Antibody swaps against FeoA

The target is the Fe2+ transport system protein FeoA from Azospirillaceae: MKLSTLRRGQQARIHQINASDSLTRKLLEMGLEEGMDVTLLHEGPIARDPIAIRIAGDRVIALRRRDADAIHLSPLS

The starting Fv, numbered sequentially along each chain (H: heavy, L: light, with target residues unprefixed): VH: QVQLVESGGGVVQPGRSLRLSCAASGFTFSLYSMHWVRQAPGKGLEWVALIDHDGEDKYYSDSVKGRFTISRDNSKNTLYLQLKSLRPDDTAVYYCVGMGFPIEYENPNHWGQGTLVTVSS VL: DIQMTQSPSSLSASIGDRVTITCRASRHIEDFLNWYQHKPGRAPKLLIYEASNLQAGVPSRFSGSGSGTDFTFTISSLQPEDFATYYCQQLGGPPLAFGGGTKVDIK

Folding the sequences together gives this model.
Amino acid sequence: MKLSTLRRGQQARIHQINASDSLTRKLLEMGLEEGMDVTLLHEGPIARDPIAIRIAGDRVIALRRRDADAIHLSPLS
Amino acid sequence: QVQLVESGGGVVQPGRSLRLSCAASGFTFSLYSMHWVRQAPGKGLEWVALIDHDGEDKYYSDSVKGRFTISRDNSKNTLYLQLKSLRPDDTAVYYCVGMGFPIEYENPNHWGQGTLVTVSS
Amino acid sequence: DIQMTQSPSSLSASIGDRVTITCRASRHIEDFLNWYQHKPGRAPKLLIYEASNLQAGVPSRFSGSGSGTDFTFTISSLQPEDFATYYCQQLGGPPLAFGGGTKVDIK
Repeated sequence: MKLSTLRRGQQARIHQINASDSLTRKLLEMGLEEGMDVTLLHEGPIARDPIAIRIAGDRVIALRRRDADAIHLSPLS
Repeated sequence: QVQLVESGGGVVQPGRSLRLSCAASGFTFSLYSMHWVRQAPGKGLEWVALIDHDGEDKYYSDSVKGRFTISRDNSKNTLYLQLKSLRPDDTAVYYCVGMGFPIEYENPNHWGQGTLVTVSS
Repeated sequence: DIQMTQSPSSLSASIGDRVTITCRASRHIEDFLNWYQHKPGRAPKLLIYEASNLQAGVPSRFSGSGSGTDFTFTISSLQPEDFATYYCQQLGGPPLAFGGGTKVDIK
């Protein structure tokens, strides 16, 4: 399941980031790492893009869906 | 208190350039897509350009593509529009617009009061 | 590019009247449509987002409906402060075209 397909209010865990070196560096600089829990909070105003996600319990970031396509999720249970 | 304050408008001759700025405060600028919308005298609203929240994606109307450049500086909470090769039909009030995540209890759609650009001989 | 056809271009109405304005998109845009109120000398104001959601702080006499290509904006009982020009805007993808506007005048 990709982060770009997560529904509002849904939680999951980042299982794998499968991206180019430049995108991986960008995601790490934003604080996204494998093993983190993420929650989708909001969808953006233009065709539901970008998405707002909560990471690390309290930090909210915006991410475009095409970058979120590189992030694979696993269920929390 | 949200504010968007445009500046840089004025009267210029055709073929000249202007740079518009929009100073933002009272909201988390880096979560918003930022837009320019204009209204020519006696006309309706025209969408001009947008730049996404982190500045990587930019989109322009066909009427300004190749002549105008949108940019943002998230460290300064500032949106810019560089207007080159100006024509008389670019005469309009230019609005800075912020569009954030739609949420039930807040208005995430912010407009400045506009800055007038007049292009005439 | 998605074209927006807004009608009527103008109308005259009395206080208390029901006012209806329509926008039609040239392609399916789901519910990605905003409605704005614009008064001379002021910035446009968002009234309705995602076709039917009333923006916080906007009076309940304003409403929106529709999805896909056909959208309707309604003022249930026109008030003196509602004389303005109204616009739809599509948000299904750039270019984010506005409708041509509807000027609502006092009869």

All structures and effects on binding here come from a prediction model, not from laboratory measurement.

The first mutant combines H:H53W, H:E56Q and L:L91Y, and predicted affinity falls sharply against the starting design, which remains the reference. H:His53 hydrogen bonds to the backbone of Ala62, a strand residue, and tryptophan loses that bond. Glutamine trades H:Glu56's salt bridges to Lys26 and Arg64 for a hydrogen bond to Arg66. L:Tyr91 meets Pro45, giving up leucine's Ile46 contact and backbone bond to Ala47. The pose also shifts, so blame is hard to assign.

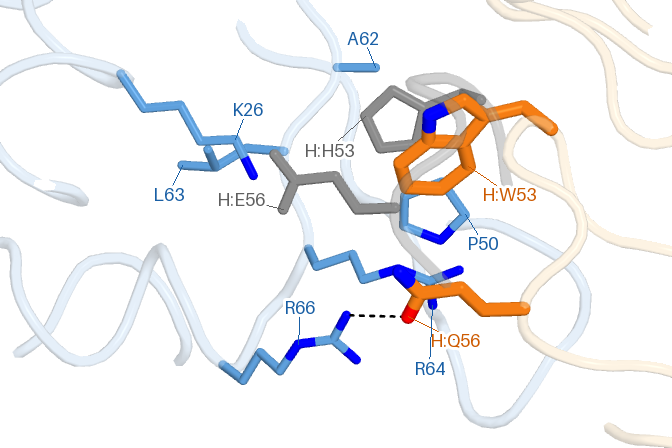
H:H53W and H:E56Q near Lys26, Ala62 and Arg64, with old side chains gray, new ones orange and target residues blue. These views use one predicted model apiece and draw its polar contacts as dashes; a bond that most other predictions lack is treated as absent in the text.

Pairing H:D57R with H:F101Y is predicted to diminish binding greatly. In the reference, H:Asp57 in CDR-H2 pairs with Arg64 and Arg66, while H:Phe101 in CDR-H3 lies against His42, Glu43, Gly44, Pro50, Ile51, Ala52 and Ala62. The mutant cannot be placed reliably. Charge repulsion and a poorly accommodated hydroxyl are both plausible causes.

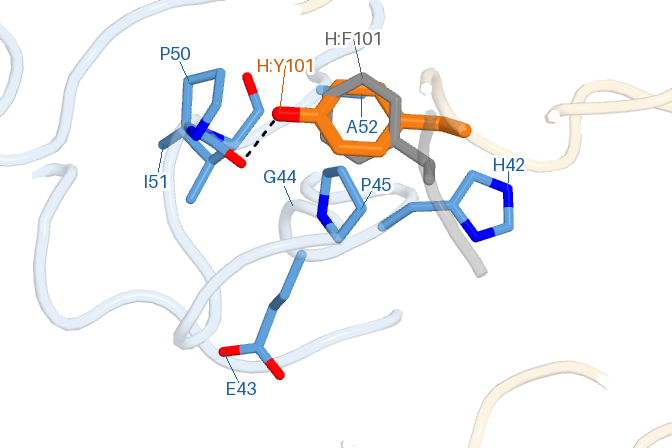
H:F101Y beside His42, Gly44, Pro50 and Ala52.

With H:L31T, H:F101L and H:P102R, predicted affinity decreases steeply. These swaps replace CDR-H1's leucine against Ala62, the phenyl ring, and the proline resting on Gly44 and Pro45. Again the binding position is uncertain, so lost nonpolar packing is only a likely explanation.

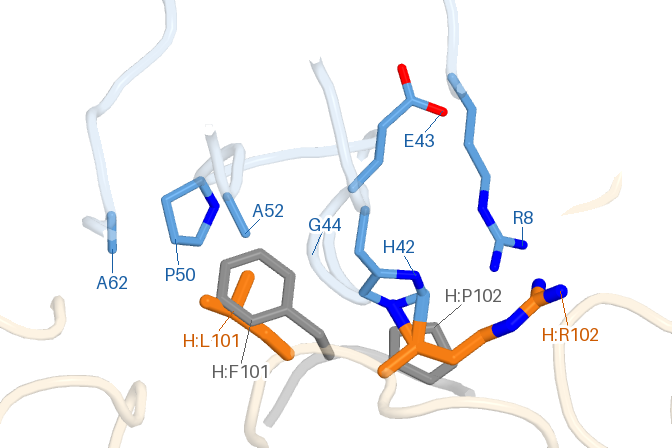
H:F101L and H:P102R with His42, Gly44, Pro50 and Ala62.

The mutant carrying H:H53F and L:F32L is superior by the score and becomes the reference. Phenylalanine gives up the Ala62 hydrogen bond but adds Leu63 and Arg64 to its Pro50 and Ala62 contacts. In CDR-L1, leucine touches loop residues Ala47 and Arg48 just as the ring did. H:Glu56 also gains a salt bridge to Arg66. Either swap could be responsible.

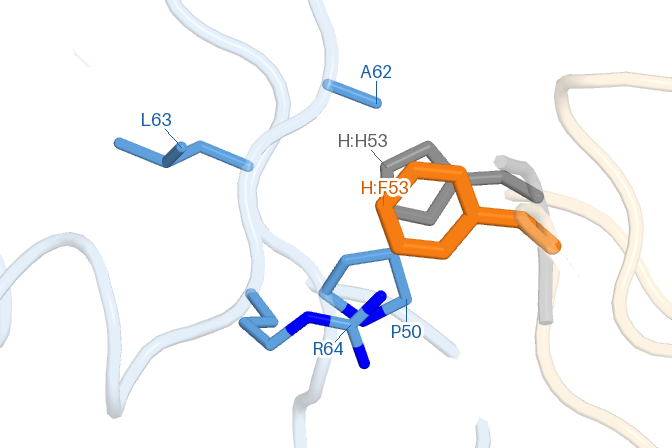
H:H53F among Pro50, Ala62, Leu63 and Arg64.

H:S33G plus H:F53L makes predicted affinity fall a long way. Serine only grazed Ile46, and glycine has no consistent contact. Leucine at H:53 keeps just Pro50, suggesting that a branched chain covers this patch less well than a flat ring. New Ile46 contacts from H:His35 and H:Leu50 do not compensate.

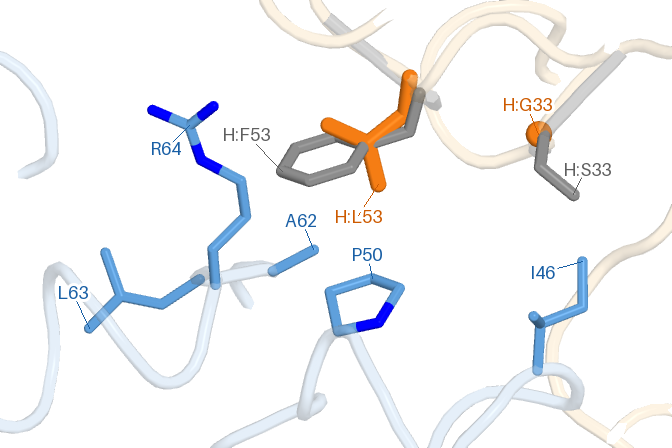
H:F53L and H:S33G with Ile46, Pro50, Ala62 and Arg64.

Combining H:F53H, H:N107E and L:P94H is predicted to boost binding, and all three carry forward. Histidine restores the Ala62 backbone bond while touching Pro50 and Arg64, and H:Leu31 now reaches Val60 and Ile61 too. H:Glu56 loses its Arg66 bridge. H:107 stays off the target and L:94 only brushes Ile46, so contacts do not explain what those swaps contribute.

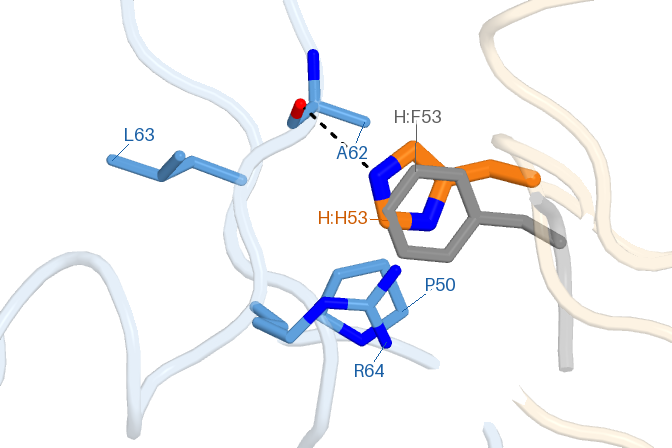
H:F53H beside Pro50, Ala62, Leu63 and Arg64.

For H:L31F with H:F101R, predicted affinity decreases greatly. The larger residue at H:31 loses leucine's hold on Val60, Ile61 and Ala62. Arginine abandons all of H:Phe101's contacts and ends up near the like-charged Arg8. Neighboring H:Pro102 and H:Ile103 lose His42 and Leu41 respectively, as though the ring had been steadying the loop.

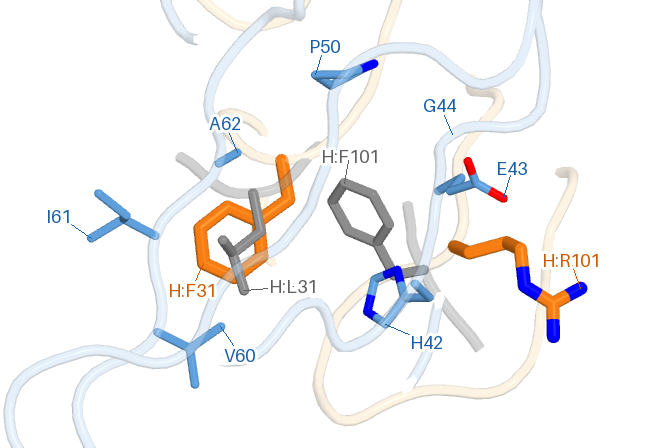
H:F101R and H:L31F with His42, Pro50, Val60 and Ala62.

Next come H:E56D and H:P102S, together inferior by the score. The shorter acid keeps the Lys26 and Arg64 bridges and no longer crowds Asp67, so its contacts show no obvious harm. Serine only skims His42, where proline sat snugly, and H:Ile103 loses Leu41. A more flexible CDR-H3 may be the cost.

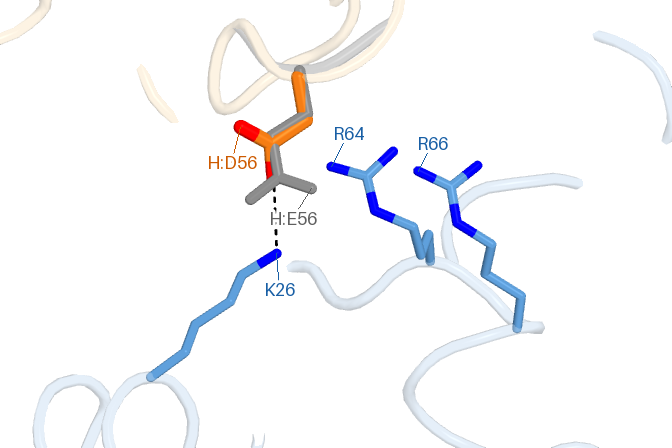
H:E56D near Lys26, Arg64 and Arg66.

When H:D52W joins H:Y105G, predicted affinity rises, giving a new reference. Aspartate offered a salt bridge to Arg64, whereas the broad indole lies across Ile46, Asp49, Pro50 and Arg64. H:His53 gains Leu63. H:Asp54 and H:Glu56 lose their Arg64 bridges, though H:Asp57 keeps its own. Covering this loop may be worth more than surrounding one arginine with acids, but H:105, despite making no steady contact, could also contribute.

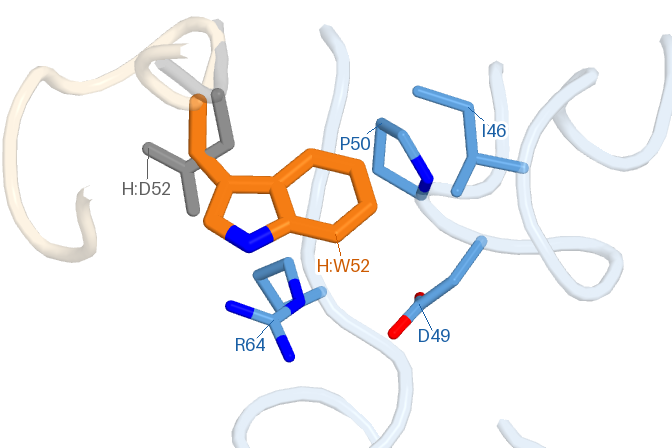
H:D52W against Ile46, Asp49, Pro50 and Arg64.

H:W52D and L:L32F restore two starting residues, and predicted affinity falls. The Arg64 bridges from H:52, H:54 and H:56 return, but the indole's packing goes. L:Phe32 touches the same residues as leucine, while neighboring L:Asp31 loses a bridge to Arg48. More salt bridges do not necessarily make a better design.

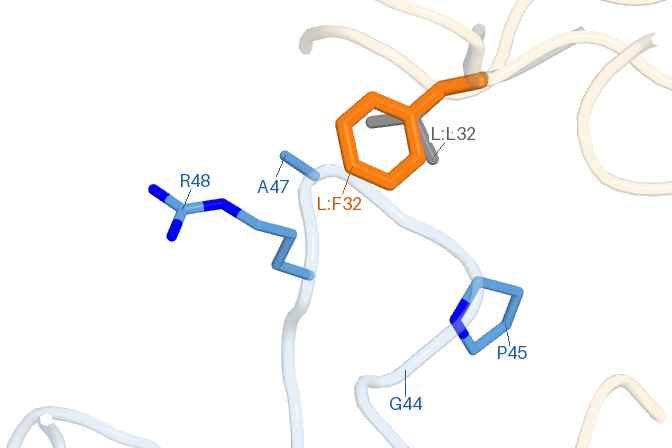
L:L32F beside Gly44, Pro45, Ala47 and Arg48.

A related mutant, H:W52E with L:L32Y, is predicted to diminish binding. Glutamate touches only Arg64, without a salt bridge. Tyrosine adds hydrogen bonds to the backbone and side chain of Arg48, yet L:Asp31 again loses its bridge. A ring at L:32 may interfere with that pairing, although both such mutants also lack the tryptophan.

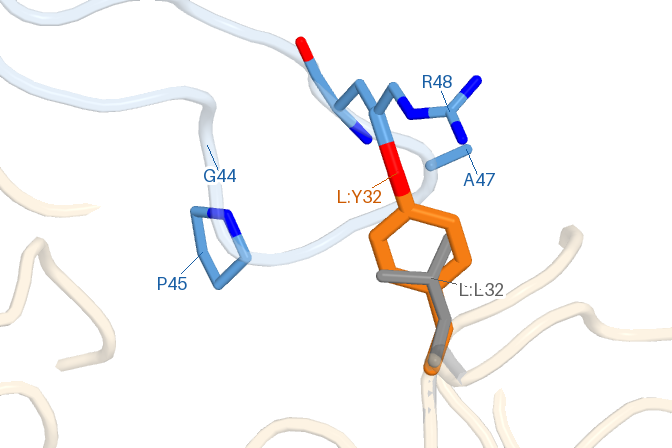
L:L32Y beside Gly44, Pro45, Ala47 and Arg48.

H:H53L with H:M99F is far inferior by the score. Leucine retains Pro50 and Ala62 but loses Leu63, Arg64 and the backbone hydrogen bond. Phenylalanine in CDR-H3 presses on Pro45, which methionine hardly reached, without rescuing the mutant. As with the earlier leucine, H:53 seems to need a modestly sized ring.

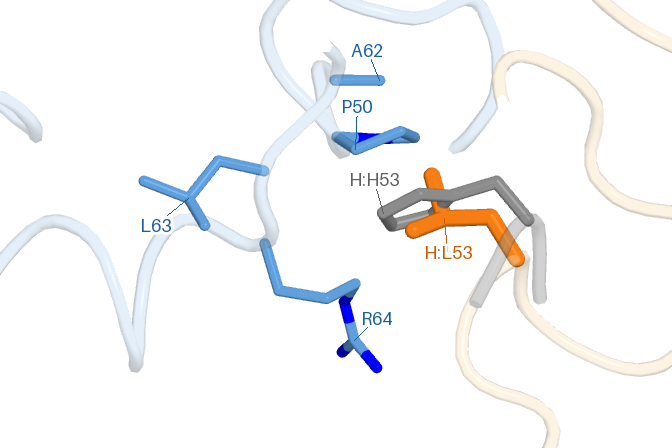
H:H53L among Pro50, Ala62, Leu63 and Arg64.

Predicted affinity for H:F101H plus L:D31L falls heavily. The smaller, more polar ring keeps His42, Glu43, Gly44 and Ala52 but no longer reaches Pro50, Ile51 or Ala62, and H:Ile103 comes away from Leu41 and His42. Leucine cannot replace L:Asp31's charge pairing with Arg48, so both chains lose contacts.

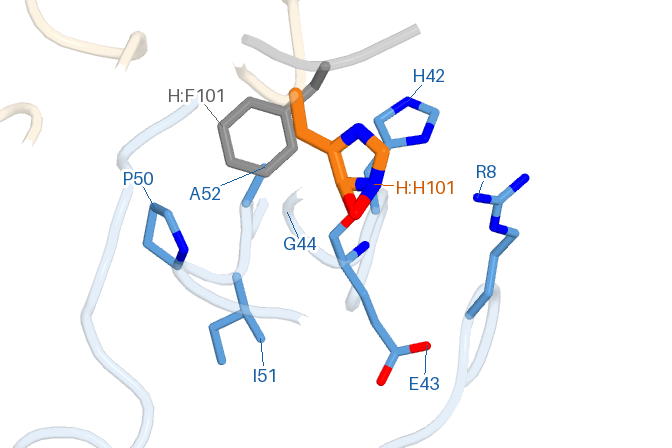
H:F101H with His42, Gly44, Pro50 and Ile51.

H:P102Y and L:L32V together bring a large decrease in predicted affinity. Tyrosine lies against Pro45 instead of His42. Valine, shorter than leucine, makes only glancing contact with Pro45, Ala47 and Arg48. H:Leu31 also loses the whole Val60 to Ala62 stretch, suggesting that the disturbance spreads across the interface.

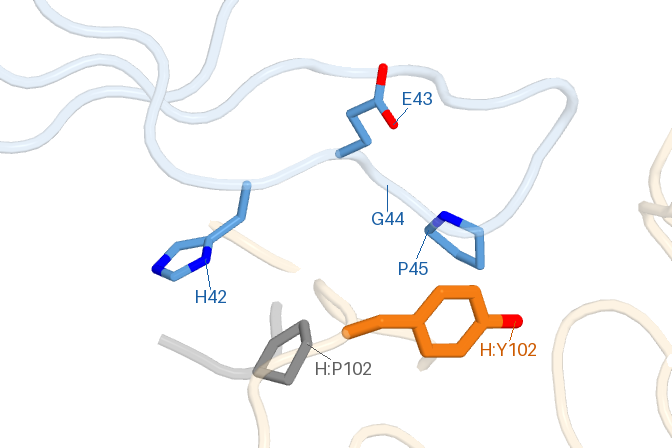
H:P102Y near His42, Glu43, Gly44 and Pro45.

The combination of H:E56I, H:F101L and L:L91R is predicted to diminish binding severely. Isoleucine cannot form the Lys26 salt bridge. Leucine at H:101 misses Pro50, Ile51 and Ala62, as histidine did, so hydrophobicity alone seems insufficient. In CDR-L3, arginine keeps the Ala47 backbone bond and adds one to Pro45's backbone, but gives up Ile46.

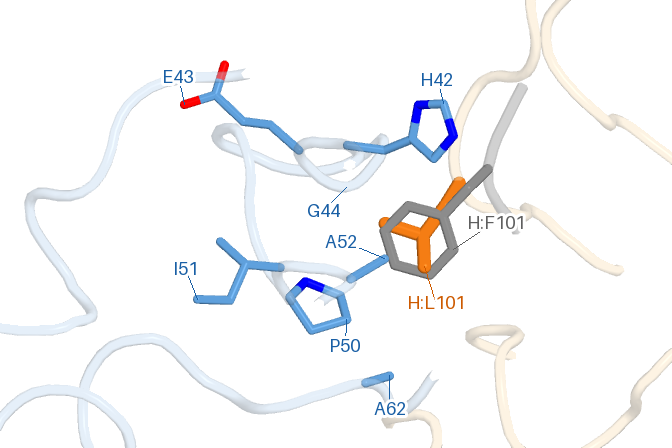
H:F101L with His42, Pro50, Ile51 and Ala62.

With H:D54K and H:P102R, predicted affinity decreases markedly. H:Asp54 paired with Lys26 while sitting close to Asp67. Lysine forms no bridge to Asp67 in exchange and merely grazes Met30. Arginine at H:102 has little contact with His42, and H:Leu31 again leaves its strand. The Lys26 pairing may matter more than the nearby repulsion.

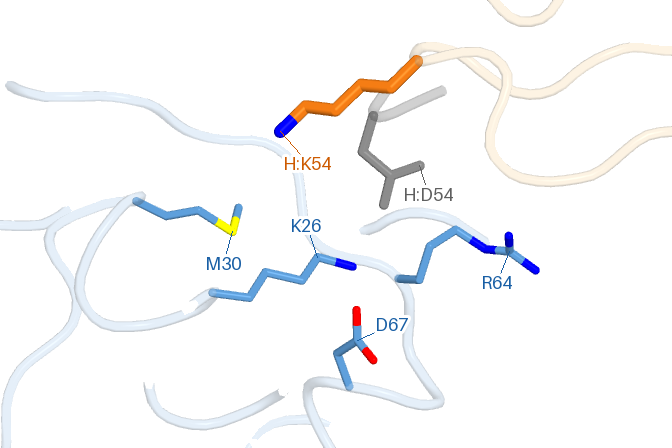
H:D54K near Lys26, Met30, Arg64 and Asp67.

The mutant with H:L31R, H:D57Y and H:F101K is far inferior by the score. Tyrosine exchanges the Arg64 and Arg66 bridges for contact with Pro50. Both new positive side chains leave their predecessors' largely nonpolar patches and end up near Arg8. The antibody adopts a different pose, consistent with losing several anchors together.

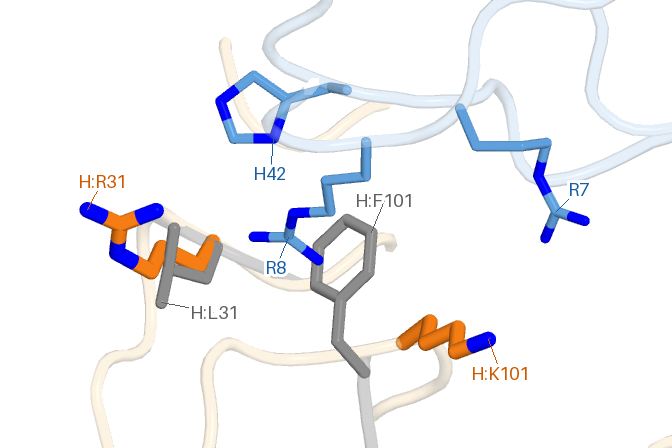
H:F101K and H:L31R near Arg7, Arg8 and His42, with the old binder overlaid on the new pose.

The best design carries H:D52W, H:Y105G, H:N107E, L:F32L and L:P94H. It has a confidently modelled interface and far higher predicted affinity than the start.

Its sequence is: VH: QVQLVESGGGVVQPGRSLRLSCAASGFTFSLYSMHWVRQAPGKGLEWVALIWHDGEDKYYSDSVKGRFTISRDNSKNTLYLQLKSLRPDDTAVYYCVGMGFPIEGEEPNHWGQGTLVTVSS VL: DIQMTQSPSSLSASIGDRVTITCRASRHIEDLLNWYQHKPGRAPKLLIYEASNLQAGVPSRFSGSGSGTDFTFTISSLQPEDFATYYCQQLGGHPLAFGGGTKVDIK

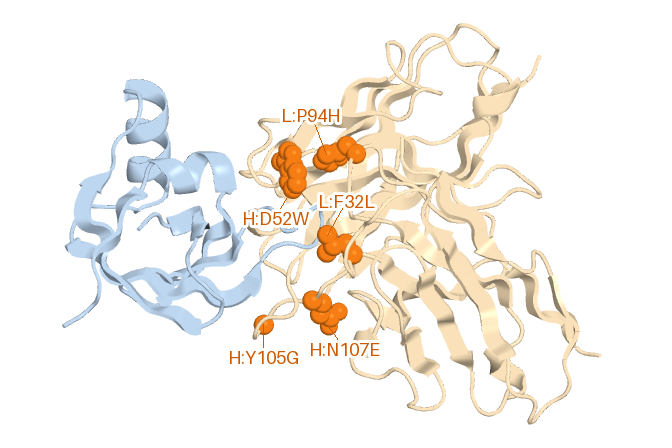
The whole final complex, target pale blue and binder pale orange, with side chains that differ from the start as orange spheres.

Every mutant changes several residues, so what FeoA wants at each position is an inference. The predictions favor phenylalanine at H:101, spanning His42 to Gly44, Pro50 to Ala52 and Ala62, since every mutant replacing it fares much worse. They also favor tryptophan at H:52 over Ile46, Pro50 and Arg64, and histidine or phenylalanine at H:53, where histidine can bond to the Ala62 backbone. H:Pro102 and H:Ile103 cover His42 and Leu41. Leucines suit H:31 against Val60 to Ala62, L:32 against Ala47 and Arg48, and L:91 and L:96 against Ile46.

Around that packing, the predictions favor acids: H:54 and H:56 for Lys26, H:57 for Arg64 and Arg66, and L:30 and L:31 for Arg48. They argue against positive charges at H:31, H:54, H:57, H:101 or H:102, against leucine or tryptophan at H:53, and against giving up broad packing just to add a salt bridge or hydrogen bond.